# Fitting a nanobody to the W55 helices of a Sinomonas protein

The target is a helicase-associated domain-containing protein from Sinomonas, and the sequence shown may be only one domain of it. The binder is a nanobody, a single antibody domain that makes contact through three loops (CDR1, CDR2 and CDR3) and the framework between them. Numbering runs sequentially along each chain.

Target sequence: MDEVMRQRMAREITGLPEPKQPEDQFARILHALADFHERHDRVPEWNAEEASESWLGAWLEAQRAAERSGTLPESRSRMIEEILGAHWA

Starting nanobody: EVQLVESGGGLVQPGGSLRLSCAASGFTSGPDALAWFRQAPGKEREFVAESLQGEESYYGASVVGRFTMSRDDSKNTVYLQMNSLRAEDTAVYYCAAIRFDDGGHFEAYWGQGTLVTVSS

Computed backbone of the complex, before any changes:
Amino acid sequence: MDEVMRQRMAREITGLPEPKQPEDQFARILHALADFHERHDRVPEWNAEEASESWLGAWLEAQRAAERSGTLPESRSRMIEEILGAHWA
Amino acid sequence: EVQLVESGGGLVQPGGSLRLSCAASGFTSGPDALAWFRQAPGKEREFVAESLQGEESYYGASVVGRFTMSRDDSKNTVYLQMNSLRAEDTAVYYCAAIRFDDGGHFEAYWGQGTLVTVSS
Repeated sequence: MDEVMRQRMAREITGLPEPKQPEDQFARILHALADFHERHDRVPEWNAEEASESWLGAWLEAQRAAERSGTLPESRSRMIEEILGAHWA
Repeated sequence: EVQLVESGGGLVQPGGSLRLSCAASGFTSGPDALAWFRQAPGKEREFVAESLQGEESYYGASVVGRFTMSRDDSKNTVYLQMNSLRAEDTAVYYCAAIRFDDGGHFEAYWGQGTLVTVSS
């Protein structure tokens, strides 16, 4: 899953072989979101006092807004759905 | 020590333009993601723009088409070009940065903010 997703994302974004780094940055944020969701059984909140949760929550809100306006790439939408479920936006 | 310093805020007329800067220091290899947020008086913090390393920027729905994010890696600086400004854009604007480690943990850094006032 993670390796196939990472290779698919790299190919779609750059049109080149897998990037020099082992993962691209979107996949790293998804990993953080998945870890948060697993540990807390909820989504991160953008208004949280803890800075890392606040940032991750704000990032998720940006993805939700992009999904609702139709500007989020389908590949990114599917990756978030794998973590949060079909009604994540 | 990682520091983010915003600048470029000020008073501007509606319809005007302003360019914000965020100078980053203390990163050994640079941040993994950079973002702009804003908070208007009495309101919750709002996402403005984000740039992942090597990818297109994303914008909040309220600013898409009017604001443009860019980077100057030679100066470790990110910019937010704000055009067609409205009174509703009045806020303190914050730069934010993220660094990831290999364990799925990350560190977030915020600047002190720069005030933008759009008033006729």

The site on the target is mostly helical. One helix contributes Q25, R28, I29 and A32; another contributes A51, S52, W55, L56, A58, W59 and A62. The loop holding W46 to E50 lies at one edge, and R76 adds a positive charge. The surface is therefore largely greasy, with two exposed tryptophans and polar or charged groups among them.

Each variant below is compared with the incumbent, the best design so far, and replaces it only if it ranks better. Structures and binding outcomes alike are computational estimates; nothing here has been measured.

## CDR3 and the acid at the end of CDR2

What happens if E55 in CDR2 is shortened to D while I98 in CDR3 is trimmed to V? Predicted binding for E55D+I98V is about the same, so the starting design remains the incumbent. E55 forms a salt bridge with the target's R76, and D55 has no steady contact. The neighboring binder residue E56 now pairs with R76 instead, which may be why the loss costs so little. V98 stays against W55, as I98 did.

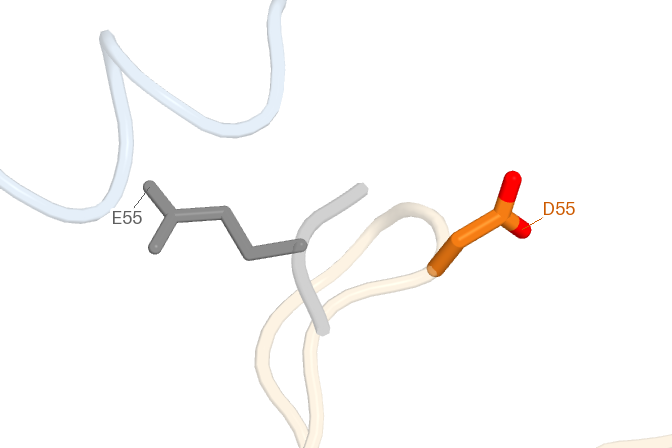
Close-up of E55D, with the old side chain gray and the new one orange; target residues would be blue, but none is close enough to be drawn. In every panel, a dashed line is a polar contact in that particular model; only those that persist from model to model count as bonds in the text.

And if I98V is made alone? The modelled interface neither improves nor deteriorates, and the incumbent stays. I98 sits against the target's W55, whereas the position of V98 is not modelled reliably, so its contact is uncertain. Both side chains are greasy, and the small difference in size appears to matter little here.

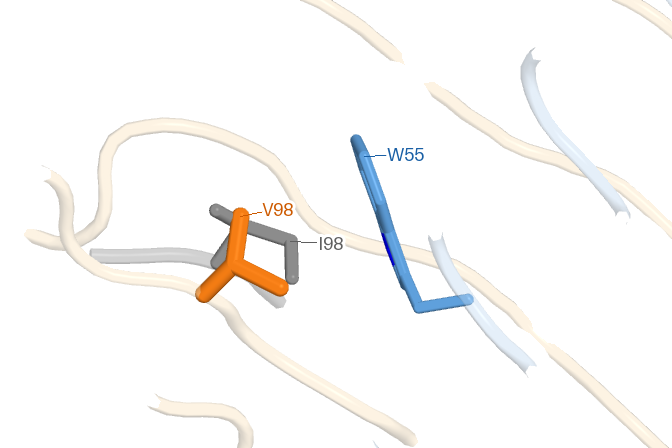
Close-up of I98V beside the target's W55.

Can F100, also in CDR3, be exchanged for the larger aromatic W? F100W holds level with the incumbent in predicted binding and does not replace it. F100 lies against R28 and I29 of the target. W100 keeps R28, gives up I29 and gains a hydrogen bond to Q25. One plausible reading is that the new polar contact offsets the lost greasy one.

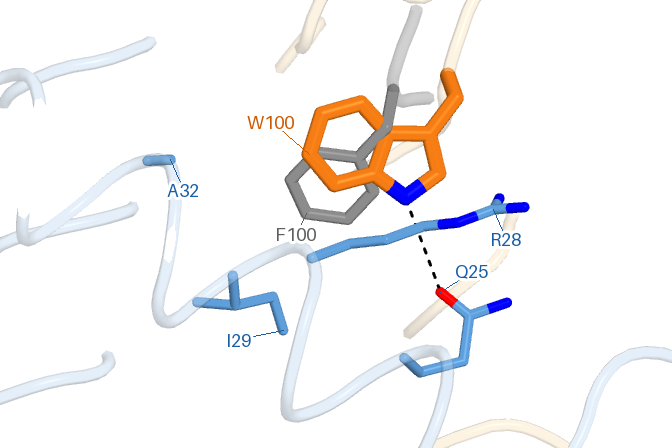
Close-up of F100W with the target's Q25, R28, I29 and A32.

What if two CDR3 aromatics give way to aliphatic side chains, F100 to M and F106 to V? Predicted binding for F100M+F106V is again much the same, and the incumbent is kept. M100 still covers R28 and I29, adds W55, and forms a hydrogen bond to R28 through its own backbone. V106 keeps S52 and reaches W55, but loses the A32 and L56 contacts that F106 makes. Gains and losses seem to balance, though the pair cannot show what either mutation does alone.

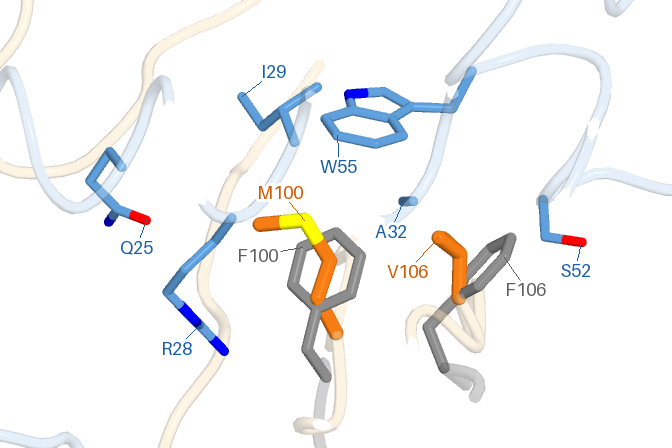
Close-up of F100M and F106V with the target's Q25, R28, I29, A32, S52 and W55.

Does CDR3 gain from I98 becoming L while G104 becomes D? I98L+G104D leaves the modelled interface no better and no worse, so the incumbent stands. L98 keeps the W55 contact and adds I29. G104 has only a slight contact with A32, while D104 sits against H31 of the target and hydrogen-bonds to it. These extra contacts bring no predicted benefit, and the contacts do not say why.

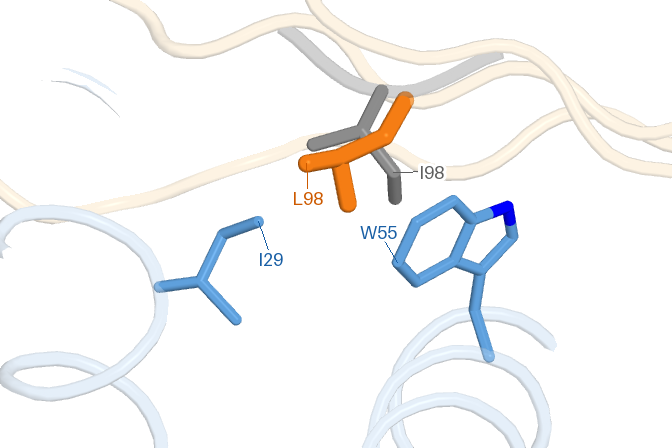
Close-up of I98L with the target's I29 and W55.

## CDR1 and its neighbors

How does the interface respond when A33 in CDR1 loses its side chain to become G, and Q53 in CDR2 becomes the greasy I? The modelled interface improves, and A33G+Q53I becomes the incumbent. A33 rests against W55, while G33 only grazes it. Position 53 touches Q25 lightly both before and after. Elsewhere, the framework residue F47 gains A58 and R45 loses W46. These modest shifts do not explain the gain, and the two mutations cannot be separated.

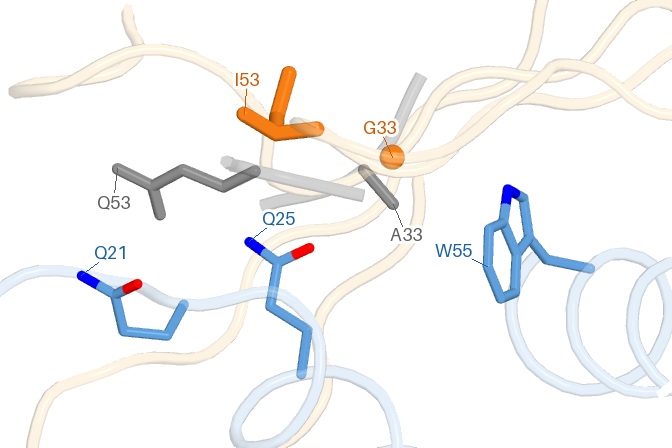
Close-up of A33G and Q53I with the target's Q21, Q25 and W55.

On this new incumbent, what follows from replacing the charged D32 of CDR1 with V, together with I98V in CDR3? Predicted binding is stronger, and D32V+I98V is carried forward. D32 makes a salt bridge with the target's K20; V32 gives that up and settles against Q25. V98 keeps the W55 contact of I98. Since I98V alone made no difference in the starting design, D32V may well matter more, but it is never tested by itself. The salt bridge, at least, appears dispensable.

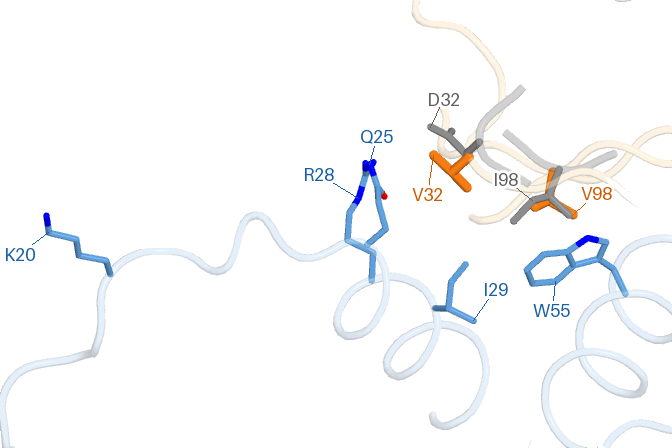
Close-up of D32V and I98V with the target's K20, Q25, R28, I29 and W55.

## The greasy middle of the site

What becomes of the interface if Y58 in CDR2 changes to P and F106 in CDR3 to L? The modelled interface deteriorates badly with Y58P+F106L, and the incumbent stays. Y58 covers E61, A62 and A65 of the target, but P58 reaches only A62. F106 touches I29, A32, S52, W55 and L56, while L106 keeps L56 alone. The framework residue W110 also loses its hydrogen bond to the backbone of E49. Losing two broad aromatic surfaces probably contributes, though their shares are unknown.

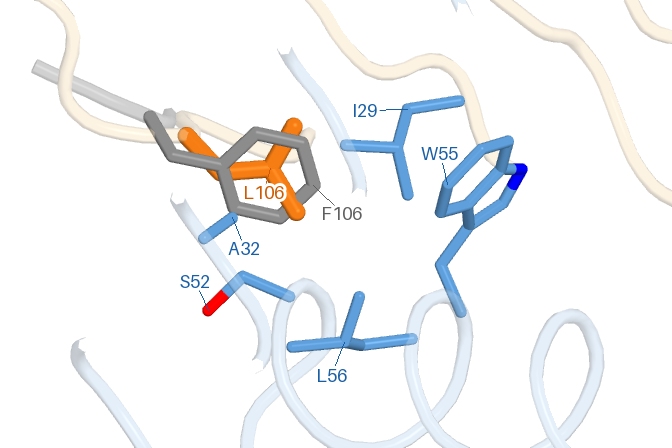
Close-up of F106L with the target's I29, A32, S52, W55 and L56.

Can position 33 in CDR1, now G, carry the long, positively charged R? Predicted binding is far weaker for G33R, which is not carried forward. G33 makes only light contact with W55, and the placement of R33 is too uncertain to assign it any contact. The likeliest problem is bulk: a large side chain has to fit where there was none.

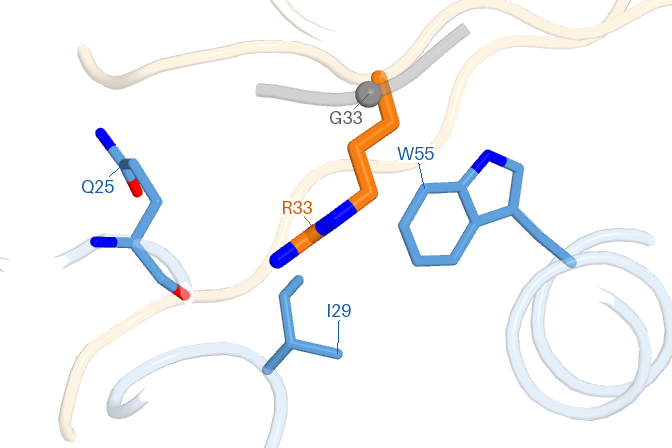
Close-up of G33R with the target's Q25, I29 and W55.

Would a positive charge serve at L52 in CDR2? It does not: L52K makes the modelled interface much worse, and the incumbent holds. L52 nestles among Q25, I29 and W55. K52 keeps W55 and picks up W59, but loses Q25 and I29, and F106 loses I29 as well. A charged side chain is probably a poor substitute for a greasy one beside I29.

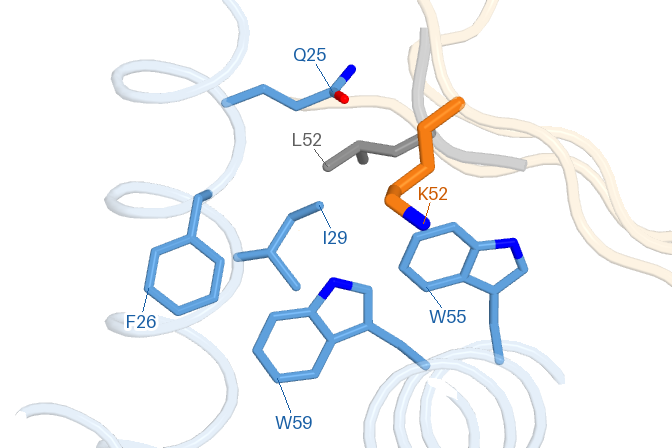
Close-up of L52K with the target's Q25, F26, I29, W55 and W59.

What if S51 in CDR2 becomes the bulky F while F106 in CDR3 again becomes L? S51F+F106L gives weaker predicted binding, and the incumbent is unchanged. S51 only brushes W55, and F51 finds no steady contact with the target at all. L106 holds on to A32 and L56 but loses I29, S52 and W55, and W110 again loses its hydrogen bond to the backbone of E49. The smaller side chain at 106 may be part of the cause, but the pair does not isolate it.

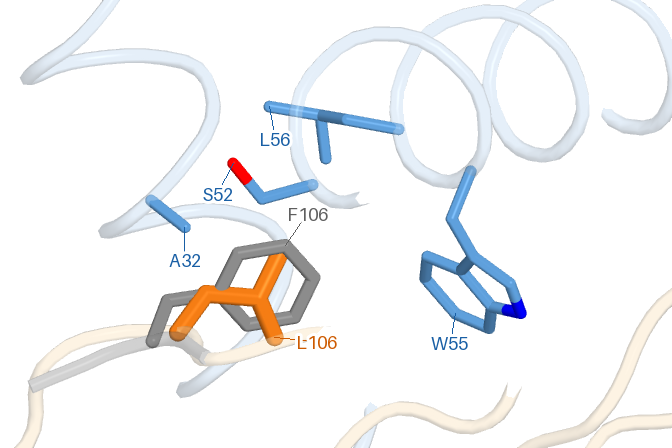
Close-up of F106L with the target's A32, S52, W55 and L56.

And if S51 takes a negative charge instead, as D? The modelled interface deteriorates with S51D, so the incumbent remains. D51 brushes W55 just as lightly as S51 does, so its own contact explains nothing. The one recorded loss is next door, where L52 no longer touches I29. A charge introduced among greasy contacts may be unwelcome, but that is only a tentative reading.

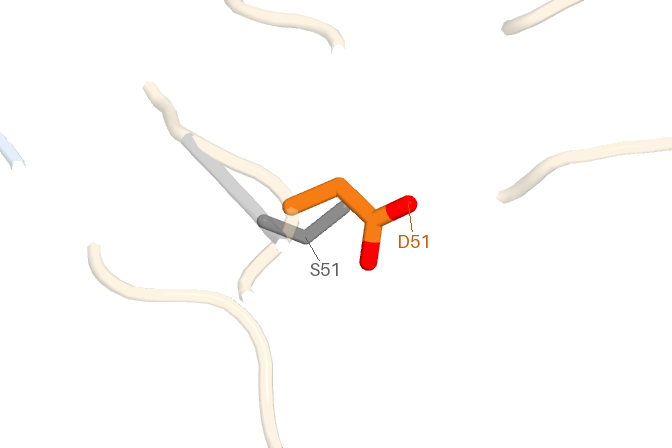
Close-up of S51D, with no target residue close enough to be drawn.

## CDR3 beside A51 and S52

What does A108, near the end of CDR3, do for the interface if it is cut back to G? With A108G predicted binding is far stronger, and the variant becomes the incumbent. A108 sits against A51 and S52 of the target, while G108 touches them only lightly. Meanwhile F100 gains A32 and W110 gains E50. Since the mutation is made alone, the predicted gain belongs to it; removing a side chain may relieve crowding and let its neighbors settle closer.

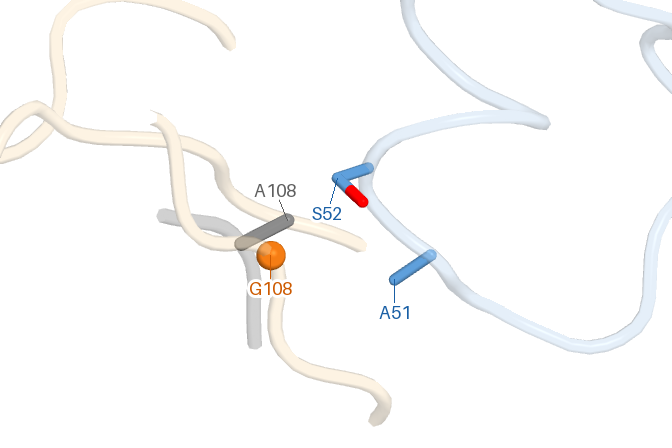
Close-up of A108G with the target's A51 and S52.

Can the same position hold a large greasy L, with E50 in CDR2 changed to the uncharged Q? Predicted binding is far weaker for E50Q+G108L, and the incumbent stays. L108 gains firm contact with A51, S52 and W55, yet the whole pose shifts. L34 loses its backbone hydrogen bond to W55, and R45 loses its hydrogen bond to the backbone of A48. Q50 keeps W59 but not A58. Crowding at 108 is a reasonable suspect, although E50Q may share the blame.

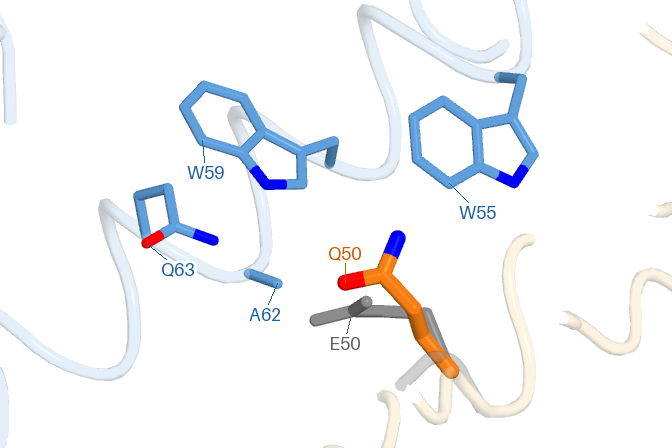
Close-up of E50Q with the target's W55, W59, A62 and Q63.

## CDR2, CDR3 and CDR1 around I29 and W55

How does the interface fare when L52 in CDR2 becomes the polar N and F100 in CDR3 shrinks to V? The modelled interface deteriorates sharply with L52N+F100V, and the incumbent is kept. N52 retains W55 but loses Q25 and I29. F100 covers R28, I29 and A32, whereas V100 merely skims R28. E50 gains W55 and a hydrogen bond to the backbone of W59, which is evidently not enough. Less greasy contact around I29 is the probable reason, with the two shares unresolved.

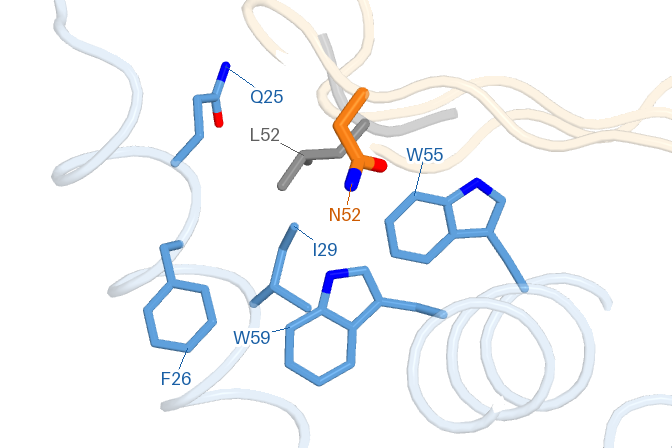
Close-up of L52N with the target's Q25, F26, I29, W55 and W59.

Does G33R in CDR1 fare differently now that position 108 is G? Predicted binding is again far weaker, and the incumbent stands. This time R33 has a clear place, with a hydrogen bond to Q25 and contact with W55, where G33 has only a light touch. But the pose shifts, and L34 loses its backbone hydrogen bond to W55. As before, the size of the arginine is the likely difficulty, and its new contacts do not make up for it.

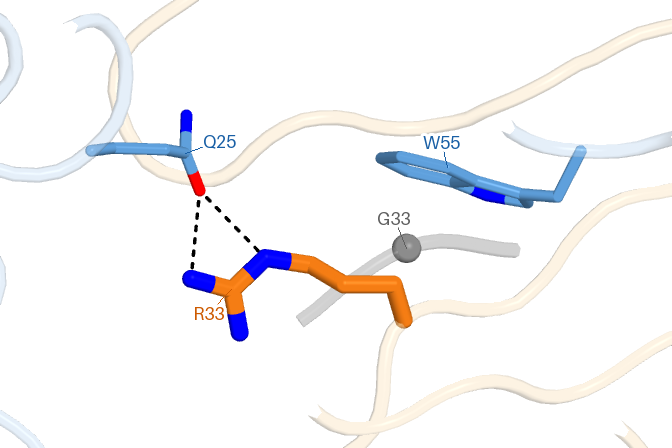
Close-up of G33R with the target's Q25 and W55.

## The final design and what this target wants

The best design overall is the variant that A108G produced. It differs from the start by D32V+A33G+Q53I+I98V+A108G, and its predicted binding is far stronger than the starting design's.

Final nanobody: EVQLVESGGGLVQPGGSLRLSCAASGFTSGPVGLAWFRQAPGKEREFVAESLIGEESYYGASVVGRFTMSRDDSKNTVYLQMNSLRAEDTAVYYCAAVRFDDGGHFEGYWGQGTLVTVSS

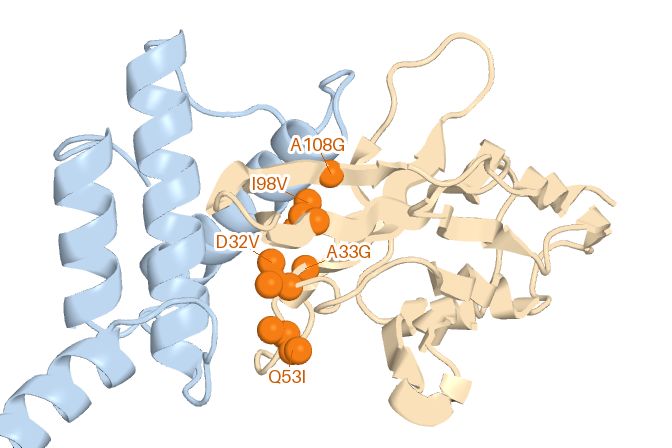
The whole final complex, with the target pale blue, the binder pale orange, and the side chains that differ from the start shown as orange spheres.

The predictions favor a greasy center on the binder facing I29, A32, W55 and L56 of the target. L52 is the clearest case: K alone is far worse there, and N is far worse alongside F100V. F106 spans the same patch. Both variants with L106 lose ground, but each carries a second mutation, and V106 paired with M100 changed nothing in the starting design. Position 100 seems to want a large side chain, since W and M are tolerated, while V appears only in a failing pair. Position 98 is more forgiving: V is neutral alone, and L does no harm beside G104D.

Small residues matter where the binder runs close to the target. G is favored at 108 over A, and L fails there in a pair. At 33, R fails twice, while the benefit of G over A is tied to Q53I. S51 is best left alone, since D weakens predicted binding and F does so in a pair.

Polar contacts frame the site. E55 pairs with R76, though its exchange for D was tolerated when E56 stepped in. R45 and W110 hydrogen-bond to the backbones of A48 and E49, E44 bonds to N47, and L34 offers its backbone to W55; none of these four was mutated, so their importance is inferred. Y58 covers E61, A62 and A65, and its change to P was tried only in a failing pair. A charge facing K20 appears unnecessary.

What the predictions warn against is bulk at 33 and 108, charge at 51 and 52, and the assumption that more contacts mean a better design: L108 and the second R33 both gain contacts and still do far worse.